User: The target is a CBM2 domain-containing protein from Catellatospora, possibly just one domain of it: MRRTIAAAVTLLAVALPAPASAEPAVTCVYTFTAYPNGFTATIDIRNQGPRLDSWSLRWTVPDGTQLGNAWAARMTQPTPLELTAVNQPWNGTVASGGRISFGWTAVAPTATTPTDITVNGTRC

The starting design is a 76-residue minibinder: SEEEVFREVQENQIGVLKDLAVISGDPVFLRMARRVKSLRSLEELRRFAERSVGSPVEVFRRISEHILDKYGQGLQ

The predicted pose of the binder on its target:
Amino acid sequence: MRRTIAAAVTLLAVALPAPASAEPAVTCVYTFTAYPNGFTATIDIRNQGPRLDSWSLRWTVPDGTQLGNAWAARMTQPTPLELTAVNQPWNGTVASGGRISFGWTAVAPTATTPTDITVNGTRC
Amino acid sequence: SEEEVFREVQENQIGVLKDLAVISGDPVFLRMARRVKSLRSLEELRRFAERSVGSPVEVFRRISEHILDKYGQGLQ
Repeated sequence: MRRTIAAAVTLLAVALPAPASAEPAVTCVYTFTAYPNGFTATIDIRNQGPRLDSWSLRWTVPDGTQLGNAWAARMTQPTPLELTAVNQPWNGTVASGGRISFGWTAVAPTATTPTDITVNGTRC
Repeated sequence: SEEEVFREVQENQIGVLKDLAVISGDPVFLRMARRVKSLRSLEELRRFAERSVGSPVEVFRRISEHILDKYGQGLQ
């Protein structure tokens, strides 16, 4: 003897929220001044996200670029085509809504704006 | 110590000014480096920087403004 089955099948299509925000929490403004034999440049780091406790940047440079001196950051040139910058002990904290800048000199045949700057591993 | 900070900042500013002289060919930057080298304390560096807008990095901003005035707009 079979019984009738009243099945209210509630198929709930769970629309998972897919995307995280794509807006960058940190942005960079790059400026430079060209000279006959090199350039000076600055990066202004603007933090719209949570407080940063440190900052480390990396970007590429054209062949023939040689890092000179820097201010407000400790900079190195780990390969001929790469520059890095890290905070000094006194300026690593950047509040939400805050900003910090640093700059450097370089000997170079050309000055160009990099397109691949990262801050703490994230494109800005 | 305050003396170590002074020497590090002073040497850095002299180094940047000498680099500017080399890459620009303008001897004004060597004259500025000699001025910075003559300072004897962090307080004197701060007063020099304060006449240039009041922070250790402001000397470099004033130097940049001087370059722009002399050589025109480099960034636009």

Where do they meet?

Reply: The site is a face of target strands carrying Y35, T40, N69, W71, T105 and V107, bordered by loop residues such as N37, A72 and W90. The starting binder lays helix 1 across it. Its N12 hydrogen-bonds to the target's A70 backbone and its D19 to N69 and T105. Binder V16 rests on target W71, L20 and S24 lean on Y35, and I23 nestles among Y35, N37, G38, F39 and V107. All structures and changes in binding here are predictions, not measurements.

User: What does the binder swap L75A do?

Reply: Predicted binding is unchanged. The pose shifts, but neither side chain at this helix 4 position keeps contact with the target. The starting design remains the parent sequence, the best so far, on which each round builds.

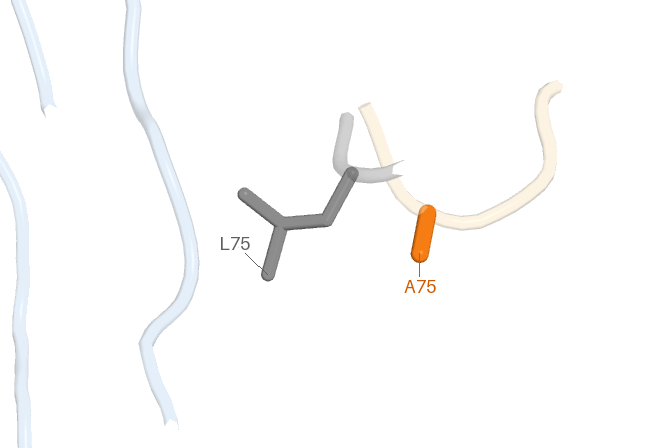
L75A with the old binder laid onto the new pose, in the close-up colours of gray for the old side chain, orange for the new and blue for target residues, though none is near enough to draw here. These views use one predicted model apiece and draw its polar contacts as dashes; the text goes by what most predictions agree on, which may be fewer bonds.

User: And I23D?

Reply: Predicted affinity is far lower, so I23 stays. Isoleucine packs against the target's Y35, N37, G38, F39 and V107, and forms a backbone hydrogen bond with N37. Aspartate holds none of this, and the binder moves. A charged group is probably too costly to bury in this largely nonpolar niche.

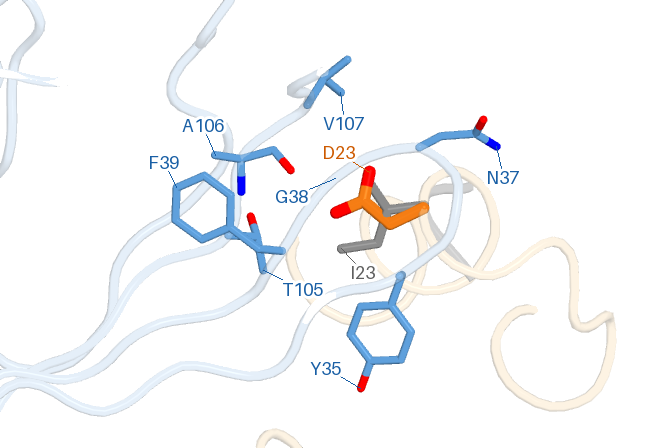
I23D beside target Y35, N37, G38, F39 and V107.

User: How about V16P with V57L?

Reply: The pair is predicted to be neutral and is not kept. In helix 1, proline touches target N69 where valine touched W71, while position 57 stays out of contact. Binder N12 loses its bond to the target's A70 backbone and binder H66 gains one to the A72 backbone, so the changes may offset each other.

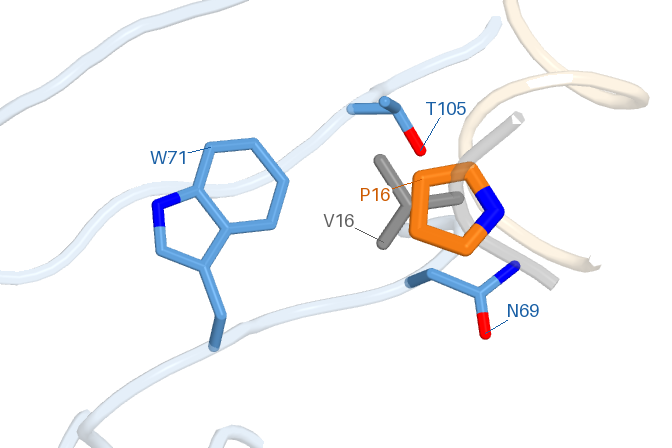
V16P with target N69, W71 and T105.

User: What happens with I23R?

Reply: It is a far poorer predicted binder, and the parent sequence stands. No reliable pose emerges, so arginine's contacts cannot be read. Taken with aspartate, this suggests that the niche by target Y35 and V107 tolerates neither charge, though arginine's length could also matter.

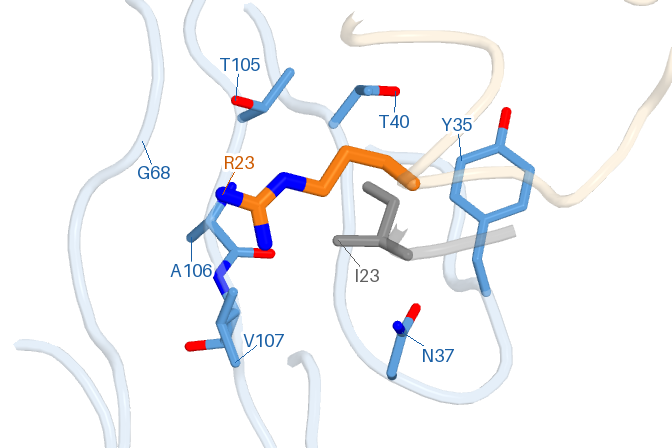
I23R with target Y35, N37, T105 and V107.

User: And I23V?

Reply: Predicted binding is essentially unchanged, and isoleucine is retained. Valine no longer reaches target F39, but keeps the remaining packing and the backbone bond to N37. Binder D19 also settles against target N69. A smaller branched hydrophobe seems sufficient here.

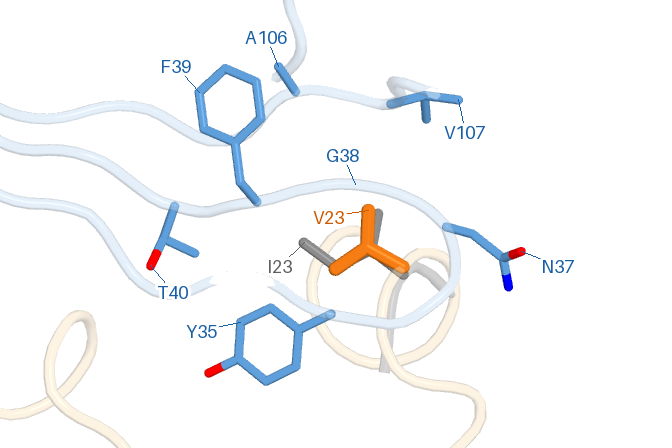
I23V among target Y35, N37, G38, F39 and V107.

User: What does I67M do?

Reply: Predicted binding is improved, and this becomes the parent sequence. Isoleucine at this helix 4 position made no lasting contact, whereas methionine lies against target W71. The pose shifts, and binder H66 gains a hydrogen bond to the target's S101 backbone. A flexible nonpolar chain suits a tryptophan ring, and the benefit may come from helix 4 as a whole engaging the target.

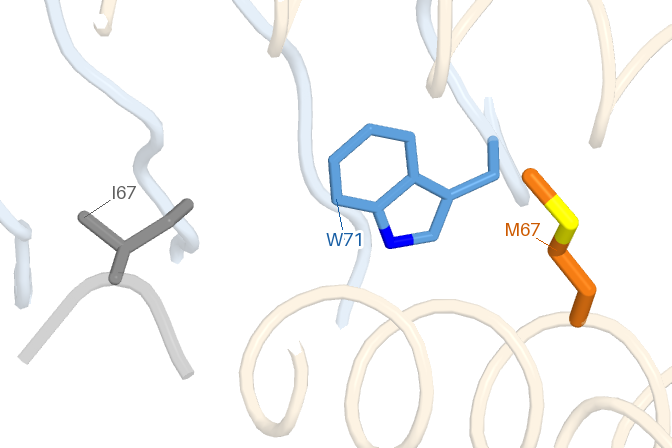
I67M and target W71, with the old binder laid onto the new pose.

User: What about S24F with H66N?

Reply: Together they are predicted to be deleterious, so neither is kept. Phenylalanine touches target Y35, as serine did. Histidine hydrogen-bonded to target W71 and S101 and packed against both and F102, while asparagine keeps only the W71 bond. Helix 1 also rearranges: binder G15 and D19 lose bonds to target N69, although N12 gains one, and L20 leaves Y35. Either swap could be responsible.

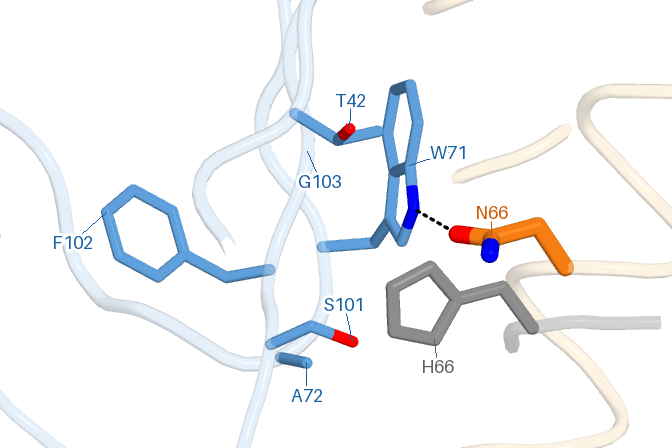
H66N with target W71, A72, S101 and F102.

User: And R62H with H66L?

Reply: Predicted affinity is lower, and the parent sequence is unchanged. In helix 4, arginine only grazed target T33, and its histidine replacement rests on T42. Leucine at 66 packs against target A72 and S101, but its side chain cannot hydrogen-bond. Binder V59 and M67 gain contacts with target W71 and W90, respectively. Losing the polar link to W71 may be the cost, but the swaps are not separated.

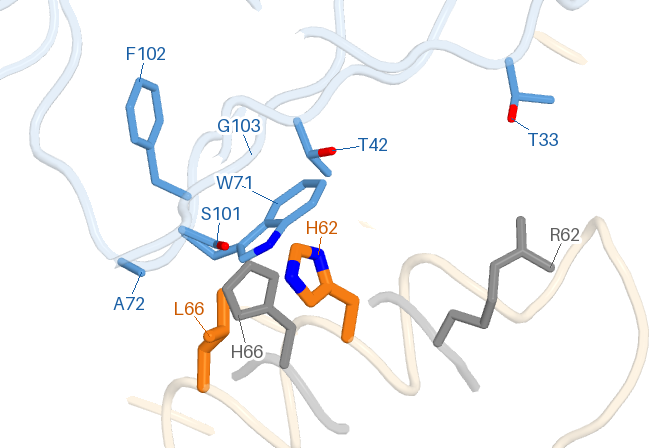
R62H and H66L with target T33, T42, W71, A72 and S101.

User: How does I63Y fare?

Reply: It gives a poorer predicted binder and is dropped. Isoleucine, in helix 4, sits on target W71, and tyrosine touches both W71 and A72. The pose shifts: binder V59 reaches W71, H66 and M67 meet target W90, and M67's contact with W71 and H66's bond to the S101 backbone disappear. The larger ring probably pushes the helix out of a better seat.

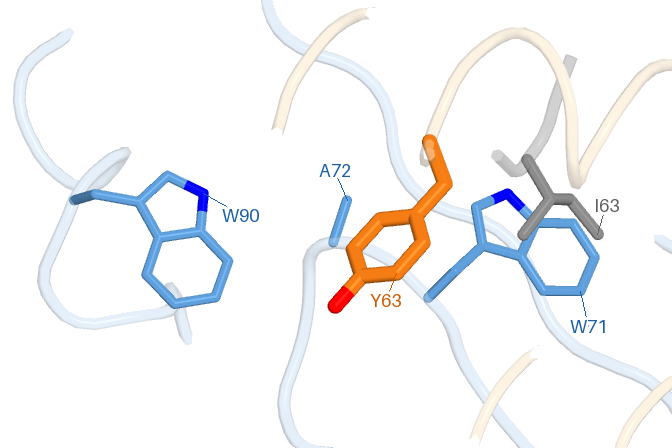
I63Y with target W71, A72 and W90, the old binder laid onto the new pose.

User: What if I63Y comes with K70Y?

Reply: Predicted binding is reduced, so this pair is set aside too. Binder K70 lay against target A72 and W90. Tyrosine there packs against P89 and W90 and bonds to the P89 backbone, while binder Y63 spans W71, A72 and W90. The pose shifts with the same losses as for I63Y alone, which suggests that the new loop contacts cannot make up for the bulk at 63.

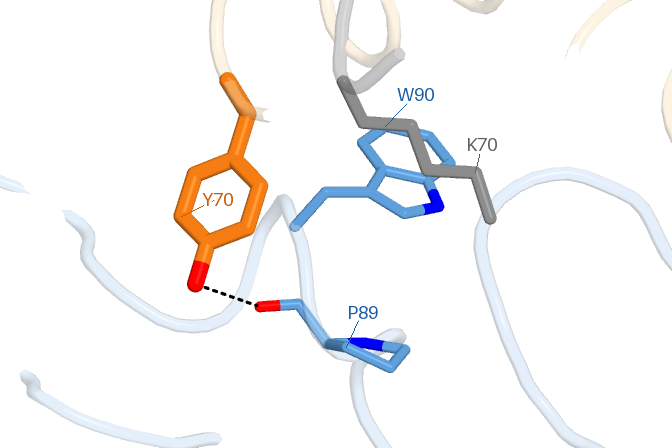
K70Y with target P89 and W90, the old binder laid onto the new pose.

User: What about H66Q with K70S?

Reply: This is a better predicted binder, and it becomes the parent sequence. Glutamine keeps the hydrogen bond to target W71 while giving up histidine's contacts with S101 and F102. Serine still touches target A72, and replaces lysine's packing against W90 with hydrogen bonds to Q88 and W90. A small polar residue may fit this loop more closely, though neither swap can take the credit alone.

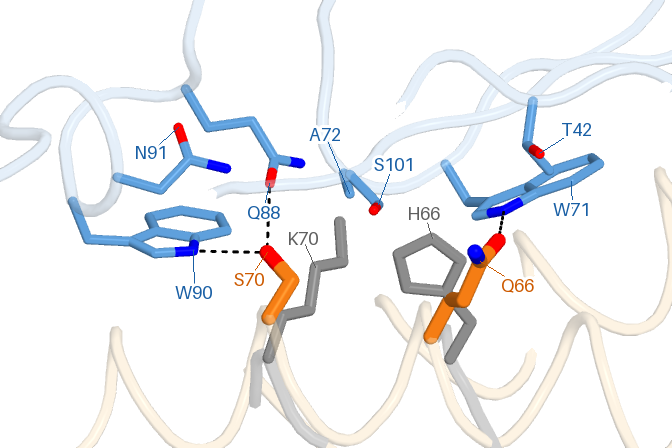
H66Q and K70S with target W71, A72, Q88, W90 and S101.

User: And V59E?

Reply: The swap is predicted to be neutral and is not adopted. Valine, in helix 4, only brushed target Y35 and T40, whereas glutamate packs against T40 and hydrogen-bonds to it. Binder R62 gains a bond to target T42, and I63 reaches T40. Such polar bonds may only repay the cost of displacing water.

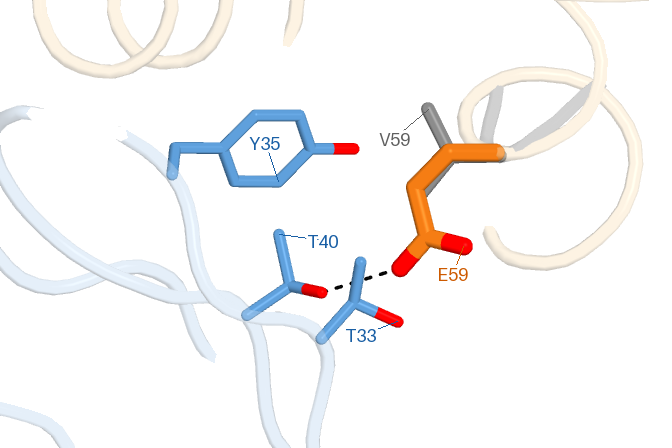
V59E with target T33, Y35 and T40.

User: What does S52Q do?

Reply: Predicted affinity stays about level, and serine remains. This position lies in a binder loop, where neither residue engages the target.

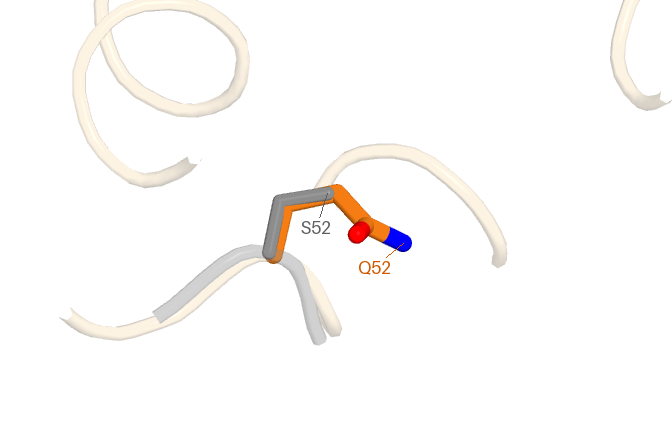
S52Q, with no target residue near enough to draw.

User: How about G74V?

Reply: Predicted binding is unchanged, so glycine stays. Valine turns a glancing contact between helix 4 and target W90 into real packing, but binder S70 loses hydrogen bonds to Q88 and W90. One interaction appears to be traded for another.

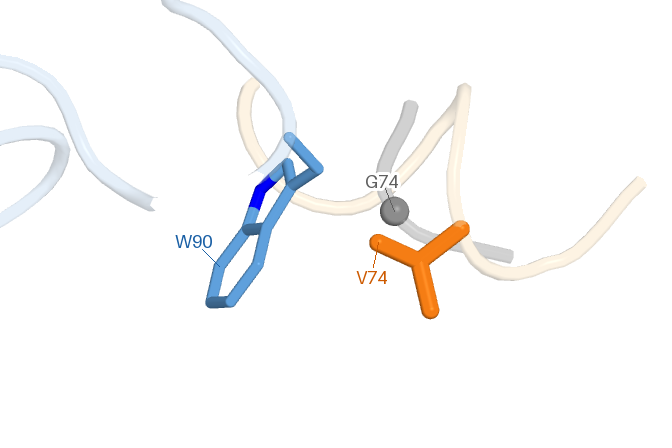
G74V beside target W90.

User: And V22I with V59A?

Reply: The combination is predicted to be neutral and is not carried forward. Binder V22, in helix 1, skimmed target N37 and V107, and with isoleucine its backbone bonds to N37. Alanine at 59 only grazes target Y35. Both positions seem peripheral.

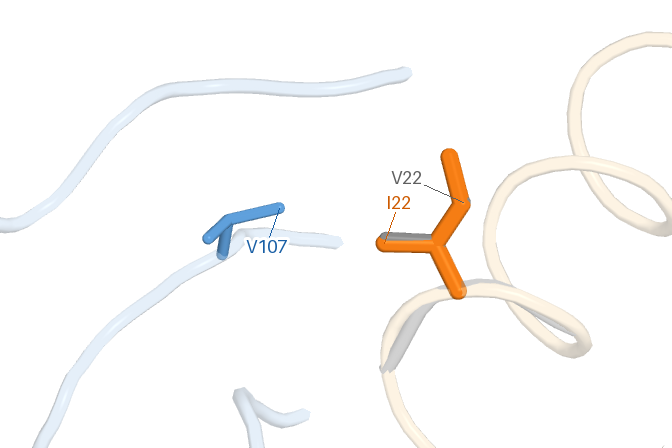
V22I beside target V107.

User: What happens with R62N and M67F?

Reply: Predicted affinity is about the same, and the parent sequence holds. Asparagine gives up arginine's faint touch on target T33. Phenylalanine keeps methionine's contact with W71 and adds A72. Binder Q66 now packs against target W71, S101 and F102, while S70 loses its bond to Q88. An aromatic ring seems acceptable at 67, with no net gain in this pairing.

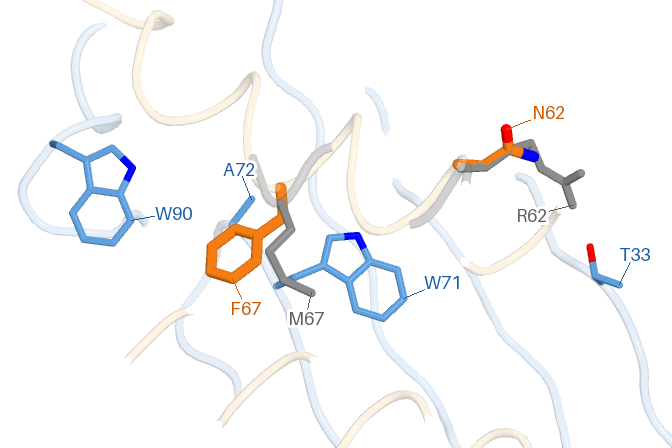
R62N and M67F with target T33, W71, A72 and W90.

User: What about I23L with M67I?

Reply: Predicted binding is neither improved nor reduced, and the swaps are not kept. Leucine fills much the same niche, trading packing on target N37 for T105 while keeping the backbone bond. Isoleucine at 67 now touches target W71, which it did not in the starting design, so methionine is apparently not the only way to make that contact. Binder Q66 gains packing on W71, and S70 loses bonds to Q88 and W90.

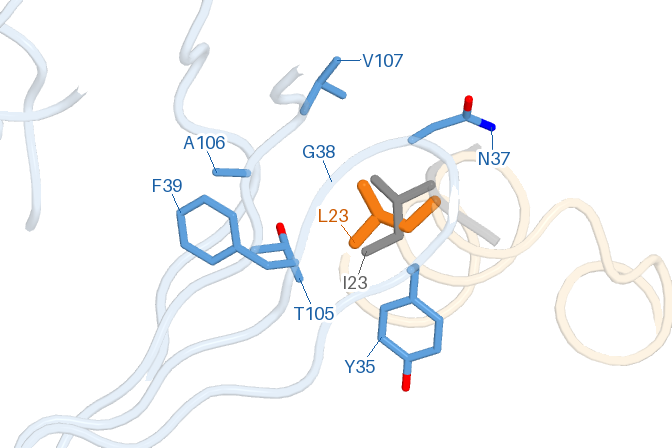
I23L among target Y35, N37, G38, F39, T105 and V107.

User: And V16I with L20Y?

Reply: Predicted binding is greatly reduced, and the parent sequence stays. Both helix 1 residues touch more of the target: isoleucine adds N69, A70 and T105 to W71, and tyrosine adds T40 and T105 to Y35. Binder V59 and F60 reach target W71, and I63 reaches W90. However, binder G15 loses its bond to target N69, and Q66 and M67 both lose their hold on W71. The added bulk may pry the helices out of position, though the blame cannot be divided.

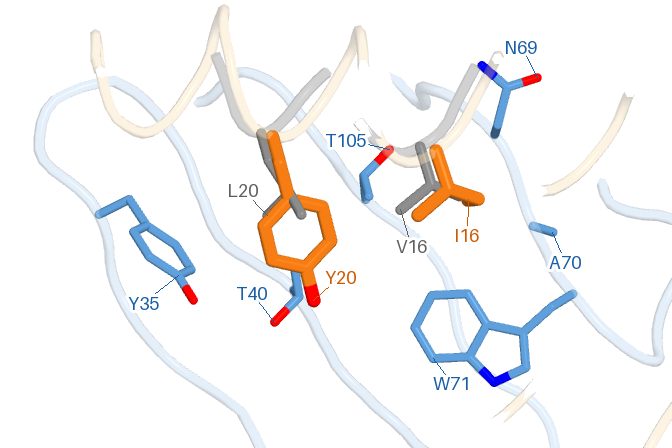
V16I and L20Y with target Y35, T40, N69, A70, W71 and T105.

User: Which design is best overall?

Reply: The one carrying H66Q, M67 from I67M, and K70S. It is a far better predicted binder than the start, with a confidently modelled interface.

Its sequence is: SEEEVFREVQENQIGVLKDLAVISGDPVFLRMARRVKSLRSLEELRRFAERSVGSPVEVFRRISEQMLDSYGQGLQ

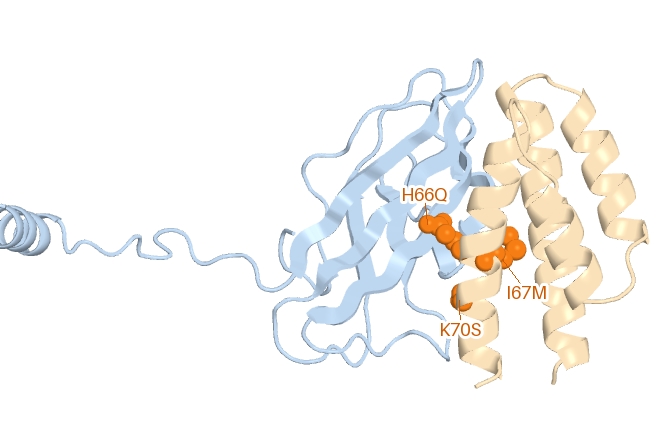
The final complex, with the target pale blue, the binder pale orange and the side chains that differ from the start as orange spheres.

User: So what does this target want from a binder?

Reply: The predictions favor two helices sharing the target's W71. On helix 1, they favor a nonpolar residue at 23 in the niche by target Y35 and V107: isoleucine, valine or, in the pairing tried, leucine. Modest hydrophobes at 16 and 20 cover target W71 and Y35. Binder N12, the G15 backbone and D19 supply hydrogen bonds around target N69, A70 and T105, although those positions are never varied.

On helix 4, they favor isoleucine at 63 and a hydrophobe at 67 against target W71, with glutamine at 66 bonding to it. That glutamine is paired with a small polar serine at 70, facing target Q88 and W90, and binder Y71 also rests on W90.

They disfavor charge at 23, tyrosine at 63, and enlarging 16 and 20 together. Swaps at 22, 52, 57, 59, 74 and 75 make little predicted difference, and extra contacts offer little when they displace those already holding the helices in place.